# Editing an antibody Fv against CdiI

## The starting design

The starting design was an antibody Fv, a pair of heavy-chain and light-chain variable domains, modelled against CdiI from Gammaproteobacteria. Every structure and binding outcome here was computed rather than measured.

Target: MRYPCPCCGYLTFDEEPCGTYEICPVCYWEDDIAQNKDPDYDGGANGISLNNAKENFFKYGAIKREFLKNVRKPLDDESL

Starting design: VH: QVQLVQSGAEVKKPGSSVKVSCKASGGDFSRSILHWVRQAPGQGLEYLGYIIIFIDTTNYNEKFKGRVTITADKSTSTAYMELSSLRSEDTAVYYCARSDVGDEDGLFNYWGQGTMVTVSS VL: DVVMTQSPLSLPVTLGQPASISCRSSQSLVSSDDDYDFYWFQQRPGQSPRRLIYKVSNRASGVPDRFSGSGSGTDFTLKISRVEAEDVGVYYCMQDDEILYTFGQGTKLEIK

Here is the predicted structure of the unmutated complex.
Amino acid sequence: MRYPCPCCGYLTFDEEPCGTYEICPVCYWEDDIAQNKDPDYDGGANGISLNNAKENFFKYGAIKREFLKNVRKPLDDESL
Amino acid sequence: QVQLVQSGAEVKKPGSSVKVSCKASGGDFSRSILHWVRQAPGQGLEYLGYIIIFIDTTNYNEKFKGRVTITADKSTSTAYMELSSLRSEDTAVYYCARSDVGDEDGLFNYWGQGTMVTVSS
Amino acid sequence: DVVMTQSPLSLPVTLGQPASISCRSSQSLVSSDDDYDFYWFQQRPGQSPRRLIYKVSNRASGVPDRFSGSGSGTDFTLKISRVEAEDVGVYYCMQDDEILYTFGQGTKLEIK
Repeated sequence: MRYPCPCCGYLTFDEEPCGTYEICPVCYWEDDIAQNKDPDYDGGANGISLNNAKENFFKYGAIKREFLKNVRKPLDDESL
Repeated sequence: QVQLVQSGAEVKKPGSSVKVSCKASGGDFSRSILHWVRQAPGQGLEYLGYIIIFIDTTNYNEKFKGRVTITADKSTSTAYMELSSLRSEDTAVYYCARSDVGDEDGLFNYWGQGTMVTVSS
Repeated sequence: DVVMTQSPLSLPVTLGQPASISCRSSQSLVSSDDDYDFYWFQQRPGQSPRRLIYKVSNRASGVPDRFSGSGSGTDFTLKISRVEAEDVGVYYCMQDDEILYTFGQGTKLEIK
């Protein structure tokens, strides 16, 4: 069973994203519990807040432009 | 070709609410960001907030202090902006705008025709 | 809070002559790879805004090549190489300030 990434919403996590440190292959968001609980916190594992990362992903396809080469398009079974 | 068609003009009394609709045709509504912008008569543009349709995530301009609510209905391809506790200074033309996700050339590339909201006693 | 200050606020121009509009941000607007989320919009009289320029210097589809954008740091410029009658209107800069967007106050371009 796959779980939605808190940033992009695609079903890319093997475990419920509650601080697992999994990295989403579609948007590059790292699962950091402090950032999940405070979407405006720009510290933590990602160095950018969850809210800003969401905006960036939907603008151009990754949480930061520097990670565009590290991501892929979602698979058919990752969209629900 | 995307089109955004907004609901008609409204006249409201102070203290009431208004809900403006923005119906999208064409493109993939679920893969878009809908923005709301207003323009008081003779004034510049003021950003209100957005909704990211796919993840149902909203963000609002702090100036409006919880008076604005942006929603969307995927089944009708329609976004809504509701502004409550209306004041005379809320008299403005309200625009919706659309960004197509994942493409920087798609940001703010479609605008609705505007909806005049007049707040008067 | 980021403030976008446009200059001039009123710009009378003779047909066929160049025009230049400045926009200054109160804070530097650097995104990754030195790309700025910076836009120019045109609003003709009685019409909705229309995007002219995105990412500082990229013309939106359907925008004539007489429009060009440039800038970096806190200072950005929109240029029109030869003003035509259809260019009458108000021009707004806009930029991304972390979470939300902020518009400049507008520059009204008129034919004198």

Numbering runs sequentially along each chain. Heavy-chain I52, F54, I55 and V101 formed a hydrophobic cluster around target F58. Heavy-chain I55 also lay against target K54, and heavy-chain R31 hydrogen-bonded to target Y10. Light-chain D37 and D96 made salt bridges with target R65 and K59, respectively, while light-chain Y101 rested against that lysine. This was the first working design.

## Heavy-chain L107D + light-chain S31P

The L107D + S31P variant was predicted to engage the target less strongly than the working design and was dropped. Heavy-chain L107 had only grazed target K59, as light-chain S31 had target R65. The variant could not be placed reliably, so contacts do not explain the loss.

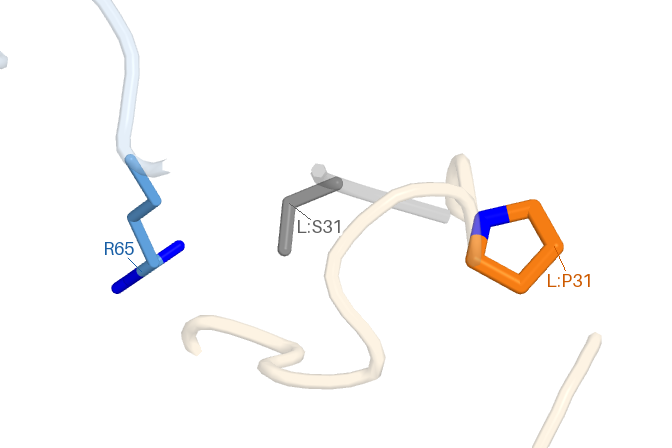
Light-chain S31P near target R65, with the variant laid onto the earlier pose (old side chain gray, new one orange, target blue). The close-ups each come from a single predicted structure, whose polar contacts are dashed; the text goes by what most predictions agree on, which may be fewer bonds.

## Heavy-chain F54I + G106S

The F54I + G106S variant was expected to bind far more tightly and became the working design. Heavy-chain I54, in CDR-H2, kept the contact with target F58 and added target Y10. Neither glycine nor serine at heavy-chain 106 touched the target consistently. The pose shifted: heavy-chain E104 gained a backbone-to-backbone hydrogen bond with target K59, and light-chain D37 lost its bridge to target R65. The smaller, branched isoleucine may have fitted better, or serine may have reshaped CDR-H3.

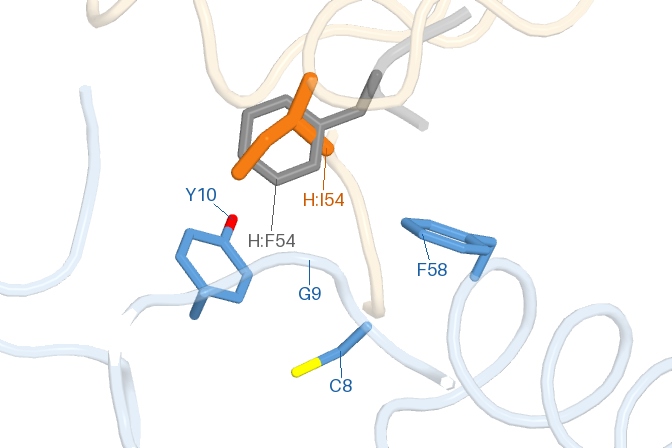
Heavy-chain F54I with target C8, G9, Y10 and F58.

## Light-chain S31Q

Following S31Q, the target was predicted to be bound about as well as before, and the edit was not kept. The serine in CDR-L1 had made no lasting contact, and glutamine merely brushed target K59. Heavy-chain R31 also settled against target Y10, without evident benefit.

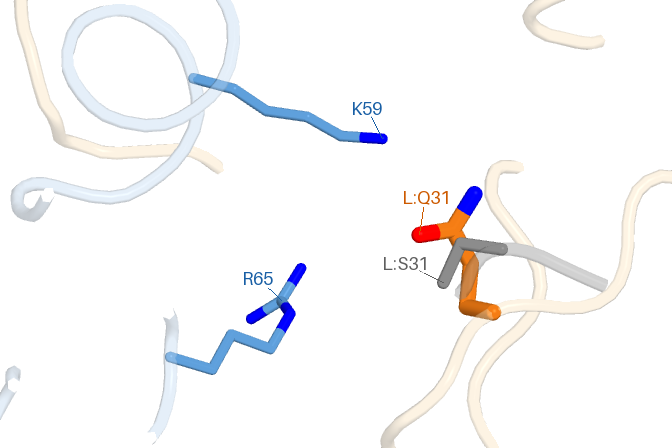
Light-chain S31Q with target K59 and R65.

## Light-chain D35E

D35E left predicted binding about the same and was not carried forward. The aspartate in CDR-L1 had skimmed target R65, whereas the longer glutamate formed a salt bridge with it. The cost of ordering and desolvating a flexible charged side chain may have offset the attraction.

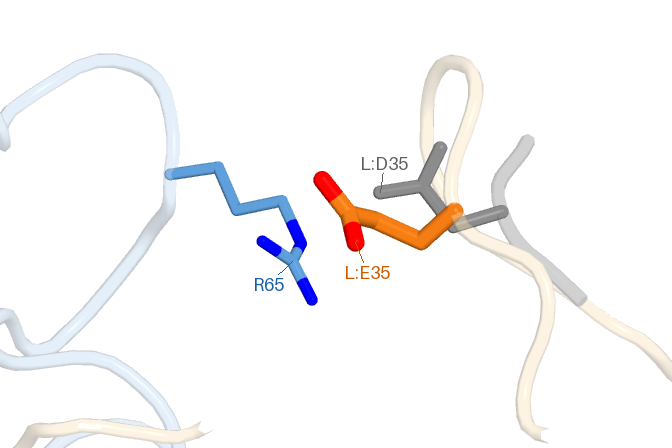
Light-chain D35E with target R65.

## Light-chain D37Y

The D37Y variant engaged the target far more strongly in the prediction and became the working design. The CDR-L1 aspartate, by then bridged to target K59, gave way to a tyrosine lying against target R65. An aromatic ring offers a broad surface for arginine's flat guanidinium group.

The pose also shifted. Heavy-chain Y50 gained a hydrogen bond to target E55, heavy-chain T57 met the same glutamate, and light-chain D96 bridged to target R65. Heavy-chain I54, V101 and E104 lost contacts with target Y10, F57 and K59, respectively. The benefit probably reflected this whole rearrangement.

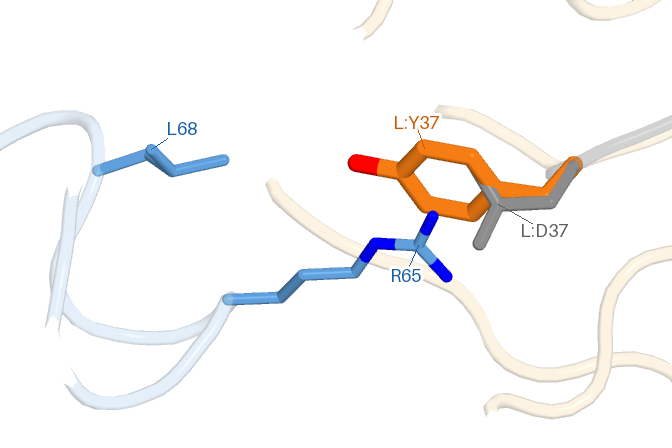
Light-chain D37Y with target R65 and L68, the old binder laid onto the new pose.

## Heavy-chain Y50F + light-chain Y37F

The Y50F + Y37F variant was expected to bind far less tightly, so both tyrosines stayed. Each edit removed only a hydroxyl. Heavy-chain F50 still lay against target E55 and K59 but could not hydrogen-bond to the glutamate. Light-chain F37 still met target R65, although light-chain E98 lost its salt bridge there. The missing hydrogen bond was a plausible cause, but neither edit was tested alone.

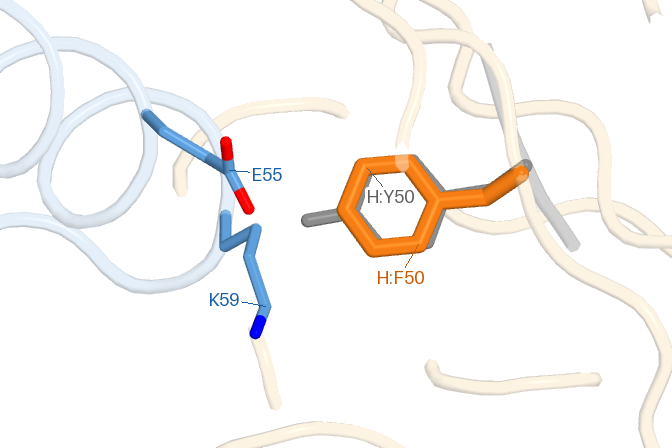
Heavy-chain Y50F with target E55 and K59.

## Heavy-chain I52H + G102F

Following I52H + G102F, modelled binding was far worse, and the pair was discarded. Heavy-chain I52 had contacted target E55 and F58, while the backbone of heavy-chain G102, in CDR-H3, had hydrogen-bonded to that of target F58. No dependable pose emerged. Histidine may have been too polar for the hydrophobic cluster, or phenylalanine too large where the backbones met.

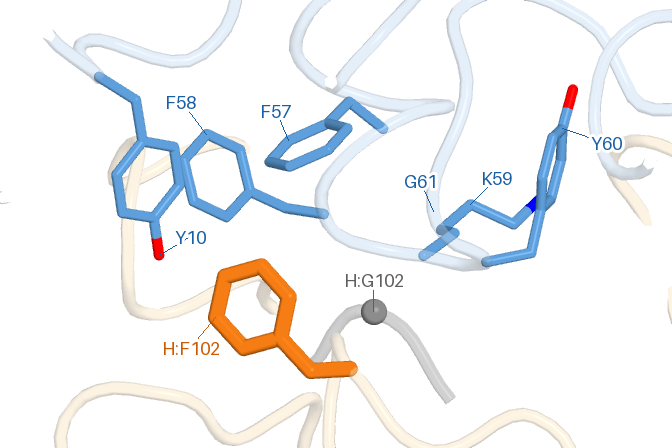
Heavy-chain G102F laid onto the earlier pose, with target Y10 and F57 through G61.

## Heavy-chain G102A + light-chain D34G

G102A + D34G rendered the binder more potent in predicted binding, giving a new working design. Heavy-chain A102 kept the backbone hydrogen bond with target F58 and added contact with target F57, suggesting room for a methyl group. Light-chain 34 had no persistent target contact before or after.

Hydrogen bonds also formed from heavy-chain R31 to target Y10, from the light-chain D96 backbone to target R65, and from light-chain E98 to target Y60. That glutamate lost its bridge to target R65. Either edit could have contributed.

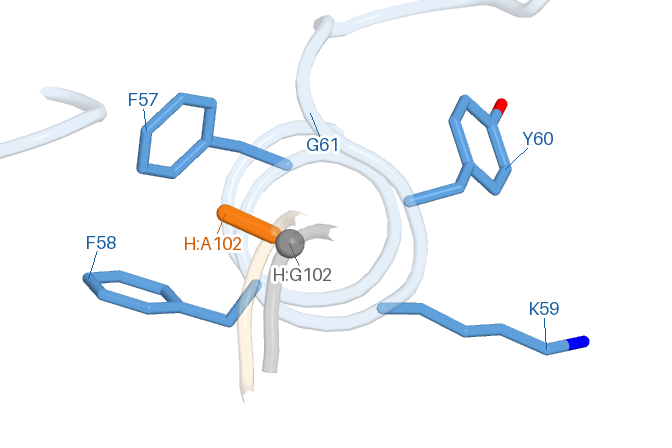
Heavy-chain G102A with target F57 through G61.

## Heavy-chain A102Y + light-chain D33Q

The A102Y + D33Q variant was computed to engage the target far less strongly and was rejected. It replaced the alanine beside target F57 and F58 and an aspartate resting against target R65. Its placement was too uncertain to read new contacts. Tyrosine may have crowded the interface, though removing a negative charge near arginine could also have mattered.

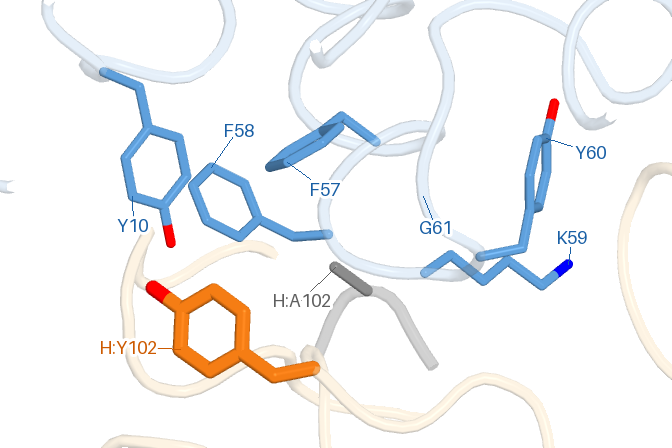
Heavy-chain A102Y with target Y10 and F57 through G61.

## Light-chain S32Y

Taken alone, S32Y was expected to give binding about as tight as the working design's, so serine stayed. A hydrogen bond from CDR-L1 to the backbone of target E66 was exchanged for tyrosine contacts with target R65 and E66. Light-chain D33 also reached target K69, and light-chain E98 regained its bridge to target R65. The gains and the loss apparently balanced.

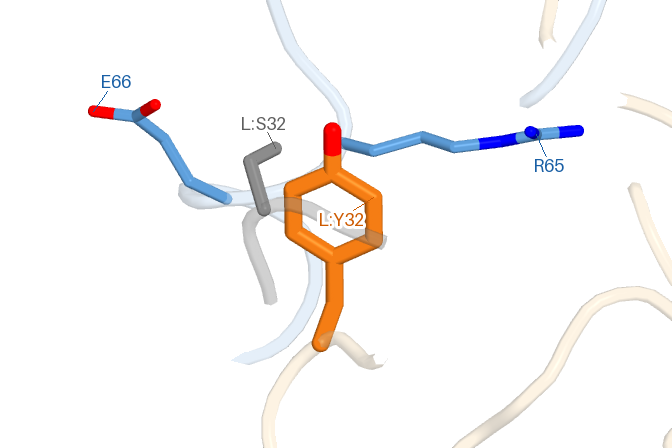
Light-chain S32Y with target R65 and E66, the old binder laid onto the new pose.

## Light-chain D96E

Following D96E, the target was predicted to be bound less well, and aspartate was retained. Glutamate preserved the salt bridge from CDR-L3 to target R65 but lost the backbone hydrogen bond to it. Heavy-chain I33 also parted from target K59, and light-chain E98 no longer nestled against target Y60. With charge unchanged, the extra methylene probably disturbed the loop's fit.

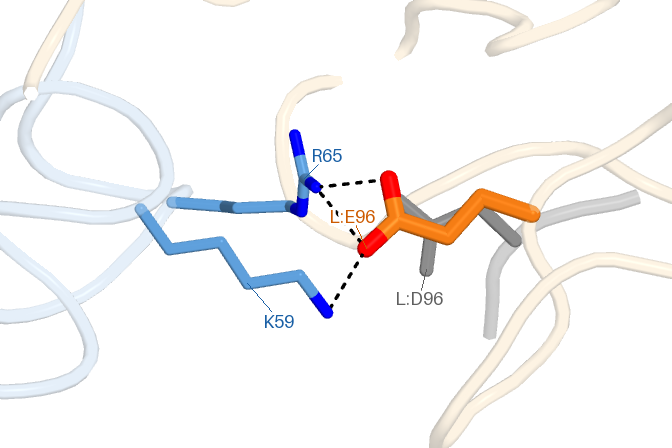
Light-chain D96E with target K59 and R65.

## Light-chain S32H + E98Q

S32H + E98Q rendered predicted binding weaker and was set aside. Light-chain H32 touched target E66 without serine's hydrogen bond to its backbone. Light-chain Q98 stayed against target R65 but lost both the hydrogen bond and the close fit with target Y60. Heavy-chain N59 also lost its hydrogen bond to target E55. This thinner polar network may explain the decline.

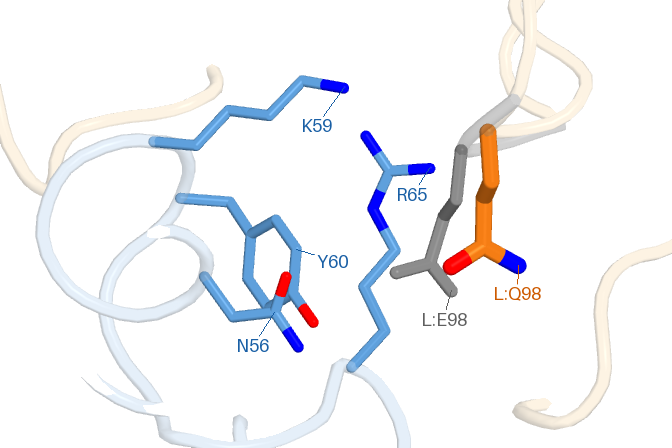
Light-chain E98Q with target N56, K59, Y60 and R65.

## Heavy-chain I55V + E104F

The I55V + E104F variant engaged the target far less strongly in the model and was not kept. The shorter valine in CDR-H2 held target F58 but no longer reached target K54. Phenylalanine in CDR-H3 kept target Y60 and added target L68, but gave up the salt bridge to target R65. Heavy-chain I52 and N59 lost contacts with target E55, and light-chain E98 lost its close fit with target Y60. The added hydrophobic contact apparently could not compensate.

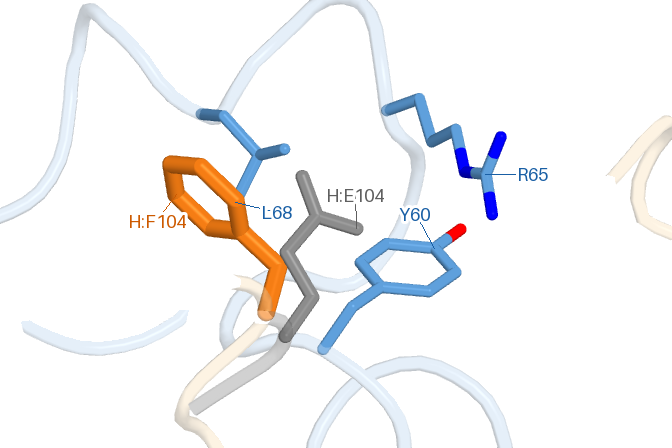
Heavy-chain E104F with target Y60, R65 and L68.

## Heavy-chain I55L + light-chain Y37F

The I55L + Y37F variant was expected to bind less tightly, leaving the working design unchanged. Leucine still met target K54 and F58, and phenylalanine still met target R65. Yet hydrogen bonds disappeared from heavy-chain N59 to target E55, from the light-chain D96 backbone to target R65, and from light-chain E98 to target Y60. One or both of these conservative edits may have subtly misaligned the interface.

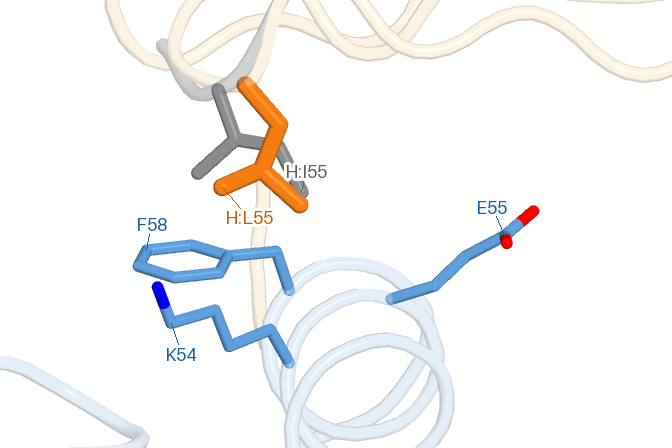
Heavy-chain I55L with target K54, E55 and F58.

## Heavy-chain Y50Q + A102M

Following Y50Q + A102M, computed binding was far worse, and neither edit was kept. The tyrosine had hydrogen-bonded to target E55 and leaned on target K59, while the alanine had fitted against target F57 and F58. No trustworthy pose was obtained, so loss of the ring and crowding by methionine were only possible explanations.

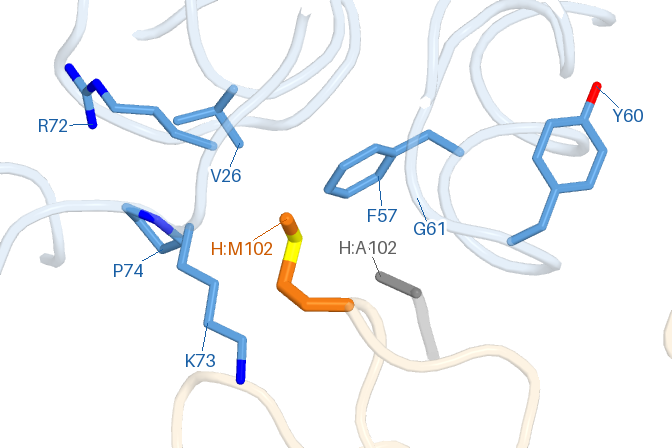
Heavy-chain A102M with target residues including F57, Y60 and G61.

## The final design

The best design carried heavy-chain F54I + G102A + G106S and light-chain D34G + D37Y. Its interface was modelled with confidence, and it was predicted to bind far better than the start.

Final design: VH: QVQLVQSGAEVKKPGSSVKVSCKASGGDFSRSILHWVRQAPGQGLEYLGYIIIIIDTTNYNEKFKGRVTITADKSTSTAYMELSSLRSEDTAVYYCARSDVADEDSLFNYWGQGTMVTVSS VL: DVVMTQSPLSLPVTLGQPASISCRSSQSLVSSDGDYYFYWFQQRPGQSPRRLIYKVSNRASGVPDRFSGSGSGTDFTLKISRVEAEDVGVYYCMQDDEILYTFGQGTKLEIK

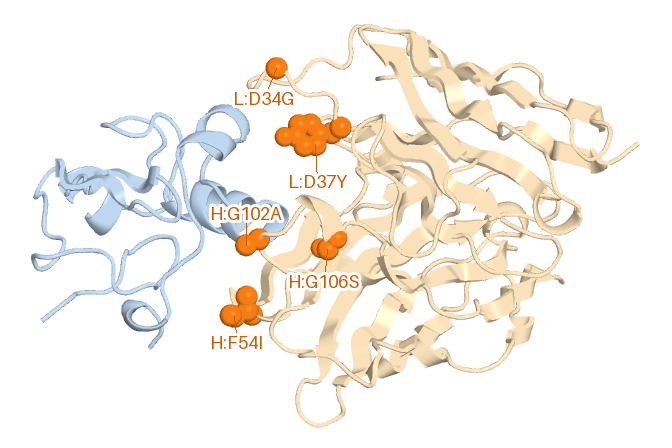
The final complex, with the target pale blue, the binder pale orange and side chains that differ from the start as orange spheres.

## What this target wants

The predictions favored hydrophobic side chains around target F58: isoleucines at heavy-chain 52, 54 and 55, and valine at 101. At heavy-chain 102 they favored a small residue, with alanine touching target F57 while preserving the backbone hydrogen bond. Target E55 was best served by hydrogen-bond donors, heavy-chain Y50 and N59.

Around target R65 and Y60, they favored tyrosine at light-chain 37 together with acidic residues: light-chain D96 and E98, and heavy-chain E104. Extra contacts from light-chain 31, 32 or 35 brought no clear predicted gain.

The predictions argued against lengthening light-chain D96. On the less direct evidence of paired edits, they also argued against bulk at heavy-chain 102, removing the hydroxyls of heavy-chain Y50 and light-chain Y37, and neutralizing the acidic residues that contact target R65.